Mutating a minibinder against a BrnT family toxin

The target is a bacterial BrnT family toxin.

Target sequence: MNLIYNGFEWDKGNTDKSFLKHGVSCEEAEQIFGLDPFIFEDSKHSTLQEKRFIALGETISAKLLFIAFTLRKNLLRIISARPMSQKERTWHENQRKKESF

Starting binder: QFRAAIAAARRFLETQLPPEERAEHIDYLDELVAAFEERHGRSRSSPVQQRNFLAVLFHYVSRRIADDPAILERLKRLQDEADAALFQ

Backbone model:
């Protein structure tokens, strides 16, 4: 799906957690959103008050990331960022091959 | 237009950063632009893709320049002009 966003919202609740747990910096997480990630609504975690999304994307160094986020006034609020699982990497590779053809 | 917006963002880094910091952040900006171009090299990027790339780019620049309201307002106006040009 295509979302439009104006930037990022970082606060005390989301600034350090992914970096300490998964080794993904804020900068790495931000990169994928400028590089045409695959975005899905996470209907299982979405509420009427706040929709949740998942992005699968690639950093400038080719690191493959899974990012859970929400939008607040068109700002991206990243909830968690981690490397893709093997299943997710395989799915992502196959989708990128379809785009190439 | 999209390319003019990128050039302006680069110029903000060149003019607003202390000399000892410029190379690192300009190199990062250039790498991010190169990654976007590589992704869209054979097919034209859409206005939405360009808009979202610029949002990431301008966010990066805003975090690196001095916290001066007048400078940040100039950057914001540039981003708004780019957004308008991409969709009109």

All structures and effects here are computed predictions, and none has been confirmed by experiment.

The first mutant combines Arg51→Ile and Asn52→Leu in binder helix 3. Arg51 rests against target Ile4 and hydrogen-bonds to target Asn6 and the Tyr5 backbone. Asn52 lies against target Tyr5 and bonds to the Leu3 and Tyr5 backbones. In the presence of these mutations, predicted binding appears diminished relative to the starting design, which remains the baseline. Ile51 makes no lasting contact, and Leu52 only leans on target Tyr5. Hydrocarbon side chains cannot hydrogen-bond to this loop, which may explain the loss.

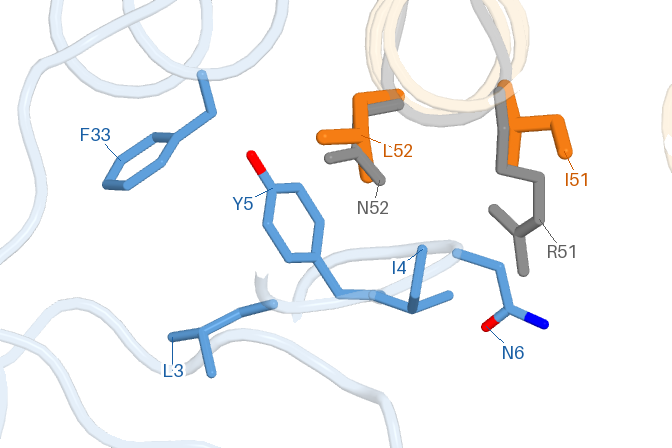
Asn52→Leu and Arg51→Ile beside target Leu3, Ile4, Tyr5 and Asn6, with old side chains gray, new ones orange and target residues blue. Dashes in these pictures mark polar contacts in a single prediction; only those that persist from model to model count as bonds in the text.

Next come Leu32→Lys, Phe36→Leu and Arg51→Glu. In helix 2, Leu32 sits against target Leu35, and Phe36 grazes target Gly34 and Leu35. The binder bearing these mutations is predicted to stick far worse than the baseline. It finds no reliable docking position, so its contacts cannot be read. A charge beside a hydrophobic residue and the loss of Arg51's hydrogen bonds are both plausible causes.

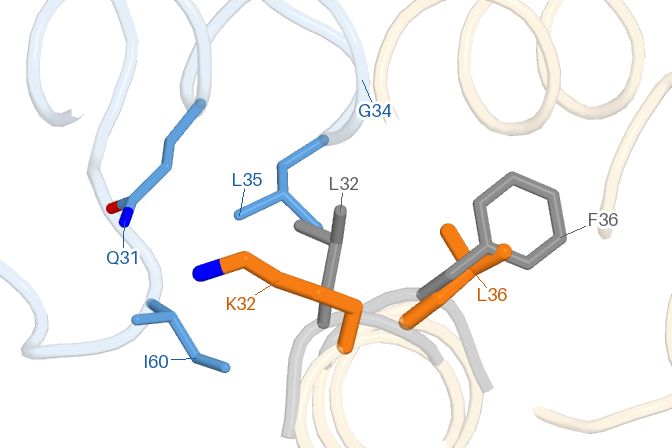
Leu32→Lys and Phe36→Leu near target Gln31, Gly34, Leu35 and Ile60.

Phe36→Tyr adds a hydroxyl to the ring that grazes target Gly34 and Leu35. With it in place, modelled binding is about the same as for the baseline. Tyr36 settles against target Leu35, apparently to little benefit, and is not kept.

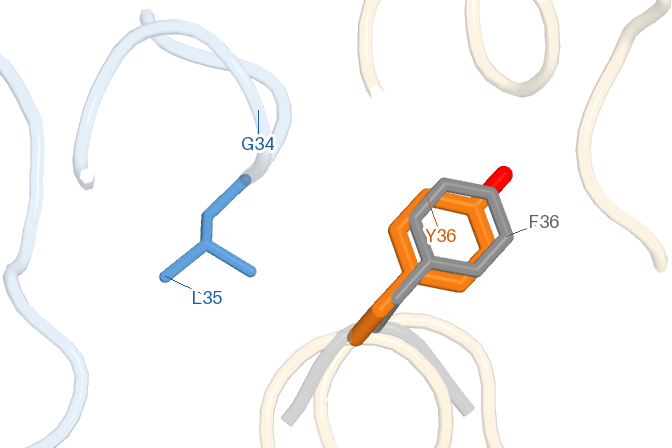
Phe36→Tyr beside target Gly34 and Leu35.

Tyr28→Arg, Asn52→Tyr and Arg63→Gln come together. Tyr28, in helix 2, covers target Glu27, Gln31 and Ile60 and hydrogen-bonds to Gln31. Asn52 holds the target loop's backbone, and Arg63, in helix 3, brushes target Glu30. The prediction for this mutant is that binding falls sharply. Arg28 forms a salt bridge with target Glu27 but gives up the ring's other contacts, and Gln63 has no steady partner. Tyr52 keeps a bond to the target's Leu3 backbone but not to Tyr5, while binder Val48 and Arg51 come off target Ile4. The new charge pair seems poor compensation, though no single mutation can be blamed.

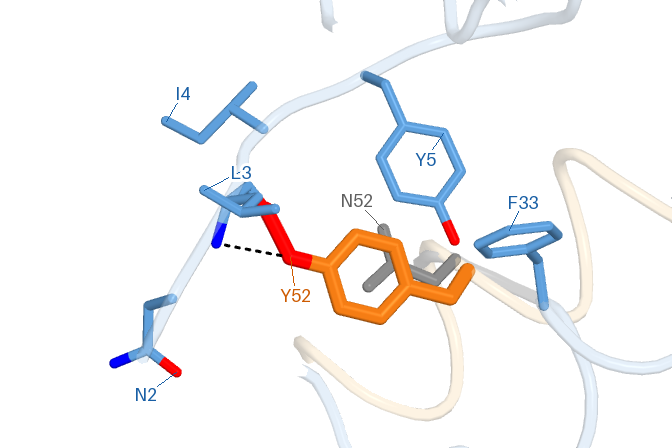
Asn52→Tyr among target Asn2, Leu3, Ile4, Tyr5 and Phe33.

Tyr60→Lys replaces a helix 3 ring that only just reaches target Glu27. The mutation weakens predicted binding. Lys60 does form a salt bridge with that glutamate, but binder Ala35 loses contact with target Ile60. Perhaps the exposed ion pair is worth less than the packing it disturbs.

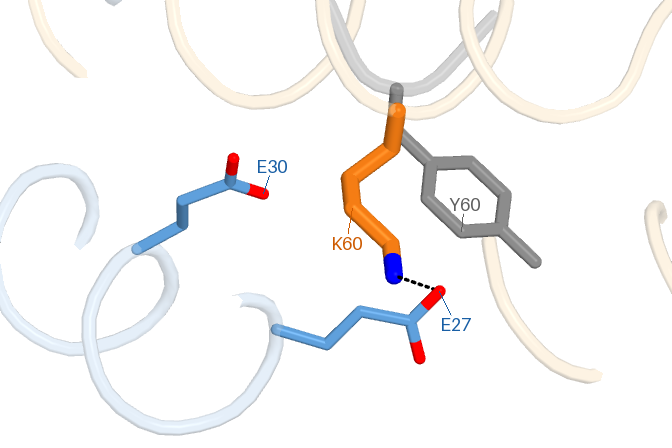
Tyr60→Lys near target Glu27 and Glu30.

The next mutant pairs Leu32→Val, at the contact with target Leu35, with Asn52→Met, at the backbone bonds to target Leu3 and Tyr5. So altered, the binder is expected to bind much less readily. Val32 touches target Ile60 instead of Leu35, and Met52 lies along target Ile4 and Tyr5 without hydrogen bonds. Binder Val48 and Ala55 also lose their hold on that loop, suggesting a poorer fit there.

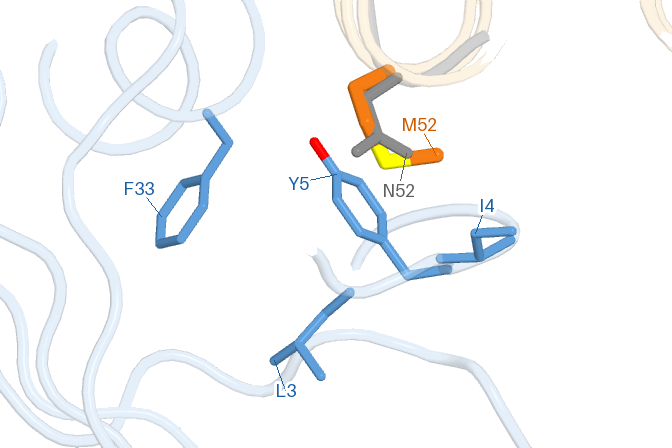
Asn52→Met beside target Leu3, Ile4, Tyr5 and Phe33.

Asn52→Ile changes only the residue bonded to the target's Leu3 and Tyr5 backbones. In its presence, computed binding appears greatly diminished. Ile52 still touches target Tyr5 but makes neither bond, and binder Ala35 and Ala55 lose their contacts with target Ile60 and Asn6, respectively. Gains elsewhere do not make up for it. The likely lesson is that a small polar amide fits here better than a branched hydrocarbon.

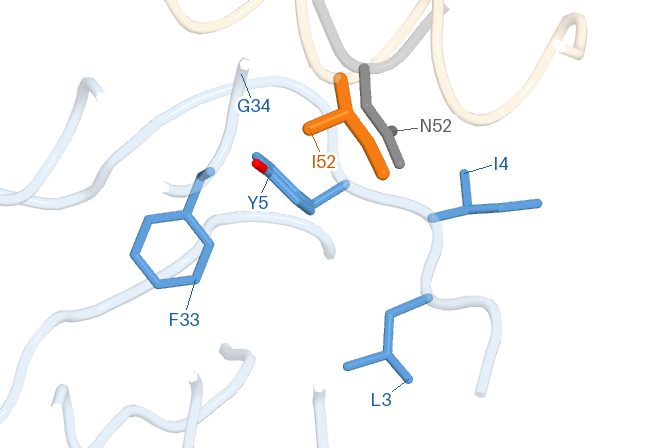
Asn52→Ile among target Leu3, Ile4, Tyr5, Phe33 and Gly34.

Now take Glu38→Arg, His40→Phe and Ala55→Val. In helix 2, Glu38 has no steady partner and His40 rests on target Asp36, while Ala55 in helix 3 touches target Asn6. The binder bearing all three is predicted to stick better than the baseline, and it becomes the new baseline. Arg38 skims target Ile60, Phe40 stays on Asp36, and Val55 reaches both Tyr5 and Asn6. Binder Arg39 trades its bond to the target's Leu35 backbone for salt bridges with Asp36 and Glu99, although target Ile4 loses its contacts with Val48 and Arg51. Fuller packing and better charge pairing could both contribute, and the credit cannot be divided.

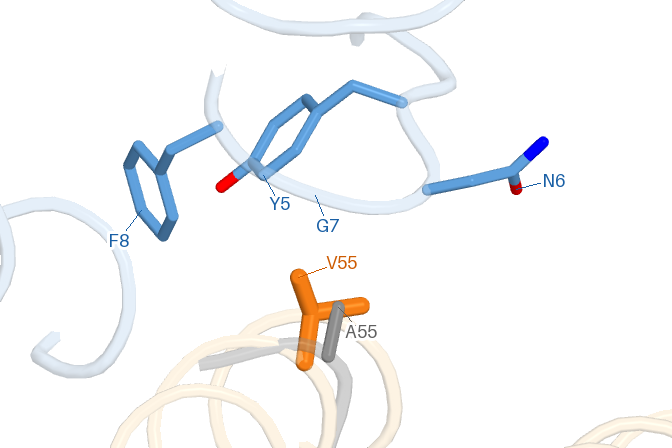
Ala55→Val beside target Tyr5, Asn6, Gly7 and Phe8.

Ala4→Arg alters a helix 1 position with no lasting target contact. With it in place, predicted binding is about level with the baseline. The arginine finds no partner either and is left out.

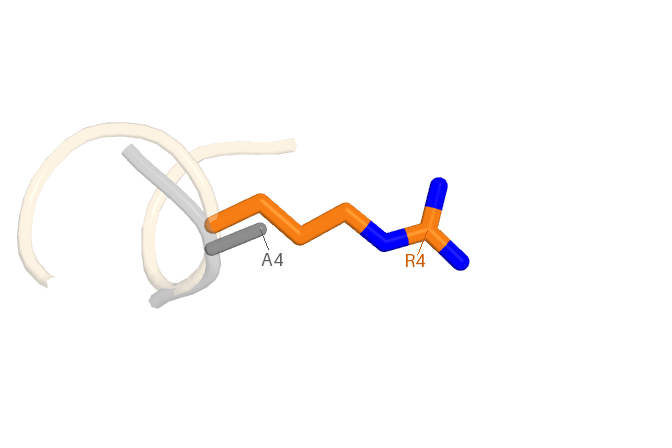
Ala4→Arg, with no target residue close enough to be drawn.

His59→Thr changes a helix 3 residue that lies against target Phe8 and hydrogen-bonds to target Glu30. The computed call here is that binding is flat. Thr59 keeps the Phe8 contact but not the hydrogen bond, and binder Tyr28 lets go of target Glu27. Those interactions seem dispensable in this setting, but the baseline keeps His59.

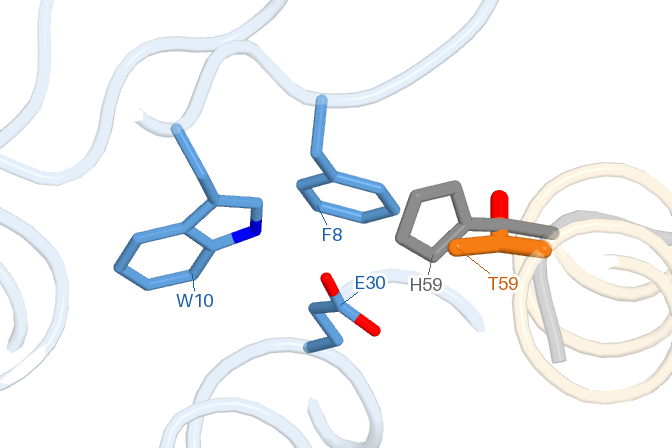
His59→Thr near target Phe8, Trp10 and Glu30.

Gln49→Ala and Val56→Ala trim helix 3. Gln49 touches and hydrogen-bonds to target Asp36, and Val56 nestles among target Phe8, Glu30, Phe33 and Gly34. Together the mutations weaken modelled binding. Ala49 hardly reaches Asp36, and Ala56 only brushes target Tyr5 and Gly34. Binder Asn52 picks up hydrogen bonds to the target loop, but these probably cannot offset the lost Asp36 bond and the gap left beside the aromatic rings.

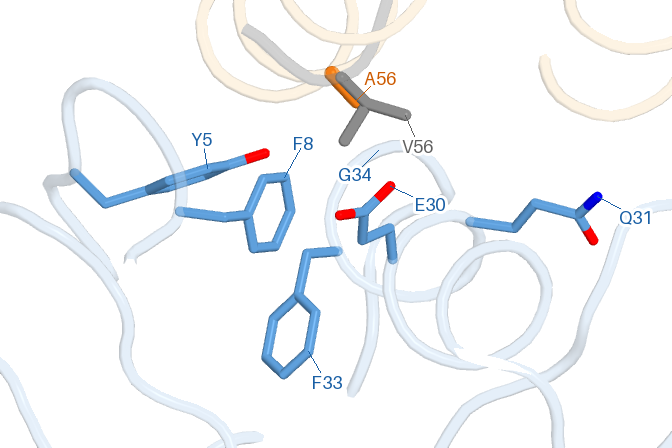
Val56→Ala among target Tyr5, Phe8, Glu30, Gln31, Phe33 and Gly34.

Gln79→Phe is in helix 4, where the glutamine makes glancing contact with target Asn6. Carrying it, the binder is expected to bind more readily, and this mutant becomes the baseline. Phe79 is just as marginal a contact, and binder Asn52 eases off target Tyr5. The contacts do not explain the gain.

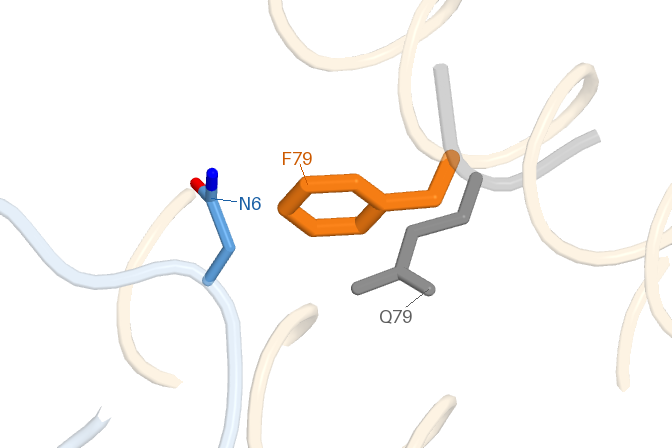
Gln79→Phe near target Asn6.

Next are Tyr28→Gln, Arg51→Leu and Asn52→Leu. Tyr28 hydrogen-bonds to target Gln31 and covers it and Ile60. Arg51 bonds to target Asn6 and the Tyr5 backbone, while Asn52 now only brushes target Leu3, Tyr5, Phe33 and Gly34. In the presence of these mutations, predicted binding appears diminished. Gln28 and Leu51 scarcely reach target Glu27 and Ile4, respectively, and Leu52 leans on target Tyr5. Losing both the ring's packing and the arginine's hydrogen bonds is a likely cause.

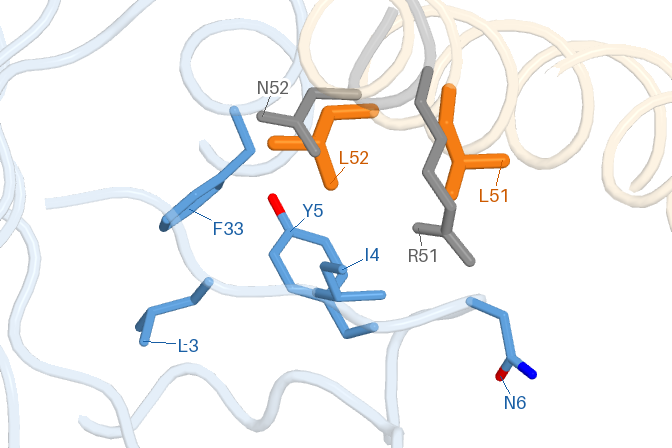
Asn52→Leu and Arg51→Leu beside target Leu3, Ile4, Tyr5 and Asn6.

Arg64→Ala removes a helix 3 side chain that forms a salt bridge with target Glu27, and Ile71→Ala shortens a helix 4 residue with no steady target contact. The binder bearing both is predicted to stick about as well as the baseline, which stays unchanged. Neither alanine engages the target, so that salt bridge appears to contribute little.

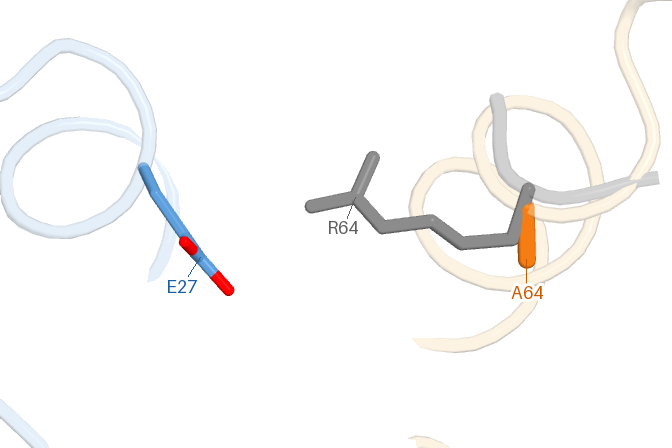
Arg64→Ala near target Glu27.

Asn52→Ile returns, this time on a baseline where the asparagine only lightly touches target Leu3, Tyr5, Phe33 and Gly34. With it in place, computed binding is weaker than for the baseline. Ile52 brushes the same residues, but binder Gln49 loses its packing against target Asp36, and Val56 against target Glu30. Backbone hydrogen bonds therefore seem not to be the whole story at position 52, whose shape may also affect how the helix sits.

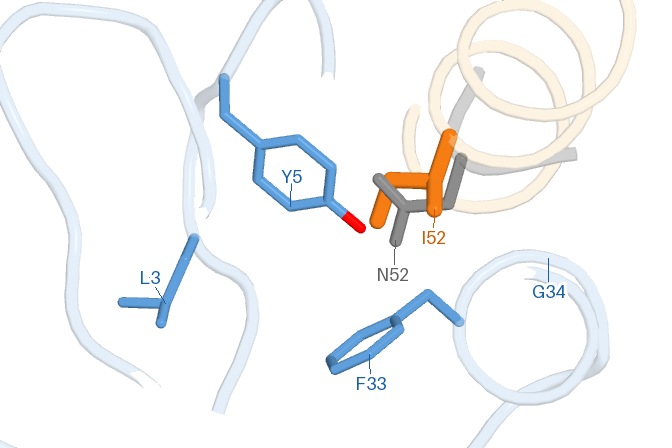
Asn52→Ile among target Leu3, Tyr5, Phe33 and Gly34.

Tyr60→Ala removes the ring that grazes target Glu27, and Ala66→Arg changes a binder loop residue with no lasting contact. The predicted call is that binding is up, making this the baseline. Ala60 remains marginal and Arg66 finds no partner, but binder His59 now lies against target Glu30. A smaller residue at 60 may let the helix settle, which would also fit the result with lysine, but neither mutation is tested alone.

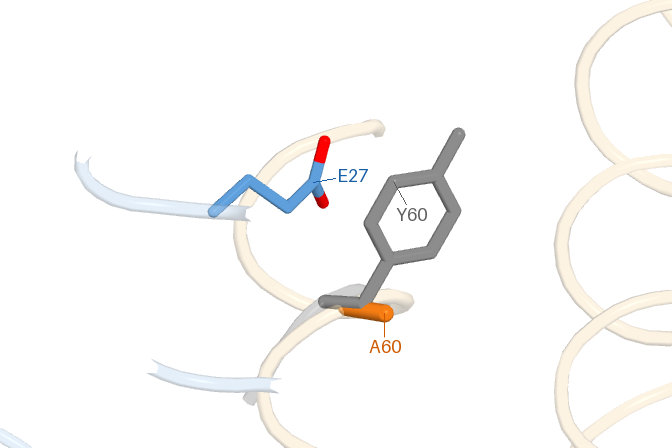
Tyr60→Ala near target Glu27.

Phe36→Met and Phe53→Asp replace two rings. Phe36 skims target Gly34 and Leu35, and Phe53 in helix 3 rests on Gly34. The pair weakens predicted binding. Both new residues contact target Gly34, and Met36 also meets Leu35. However, binder Ala35 and Arg38 lose target Ile60, and Arg39 loses its salt bridge with target Asp36. A carboxylate may be unwelcome this near an acidic residue, or the missing rings may let helix 2 shift.

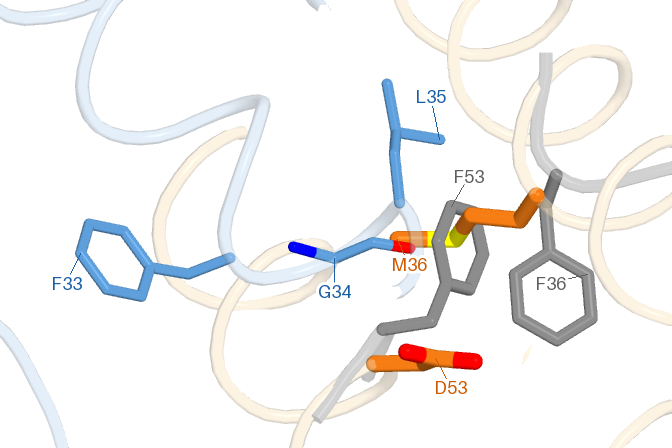
Phe36→Met and Phe53→Asp beside target Phe33, Gly34 and Leu35.

The best design overall carries Glu38→Arg, His40→Phe, Ala55→Val, Tyr60→Ala, Ala66→Arg and Gln79→Phe. It is predicted to bind far better than the starting design, with a confidently modelled interface.

Final binder: QFRAAIAAARRFLETQLPPEERAEHIDYLDELVAAFERRFGRSRSSPVQQRNFLVVLFHAVSRRIRDDPAILERLKRLFDEADAALFQ

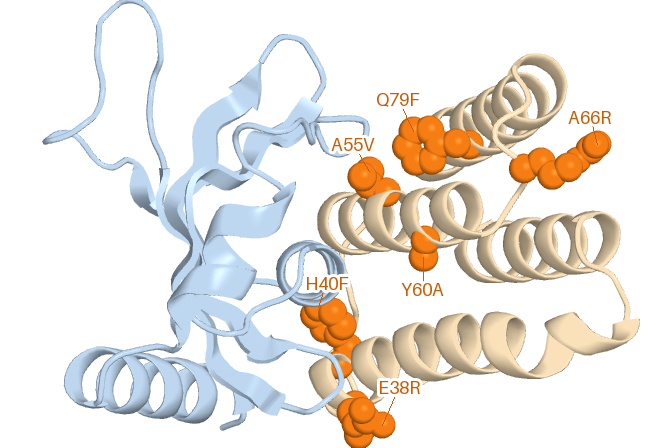
The final complex, with the target pale blue, the binder pale orange and side chains that differ from the start as orange spheres.

The predictions favor an interface carried by binder helices 2 and 3. Against the target's N-terminal loop, they favor Arg51 as a hydrogen-bond donor and the small, polar Asn52. Around target Tyr5, Phe8, Phe33 and Gly34, they favor nonpolar packing from Phe53, Val55 and Val56. Tyr28 and Ala35 cover target Ile60, while target Asp36 suits the positive Arg39 and a hydrogen bond from Gln49, with Phe40 alongside. Much of this rests on combined mutations, so individual roles are inferred. Phe79 helps for no evident reason.

The clearest thing to avoid is a bulkier or more hydrophobic residue at 52. Mutants that replace Tyr28 or Arg51, trim Gln49 and Val56, or put a charge at 32 or 53 also fare poorly. Salt bridges to target Glu27 bring no evident predicted benefit, and at position 60 the predictions favor alanine over a lysine that makes one.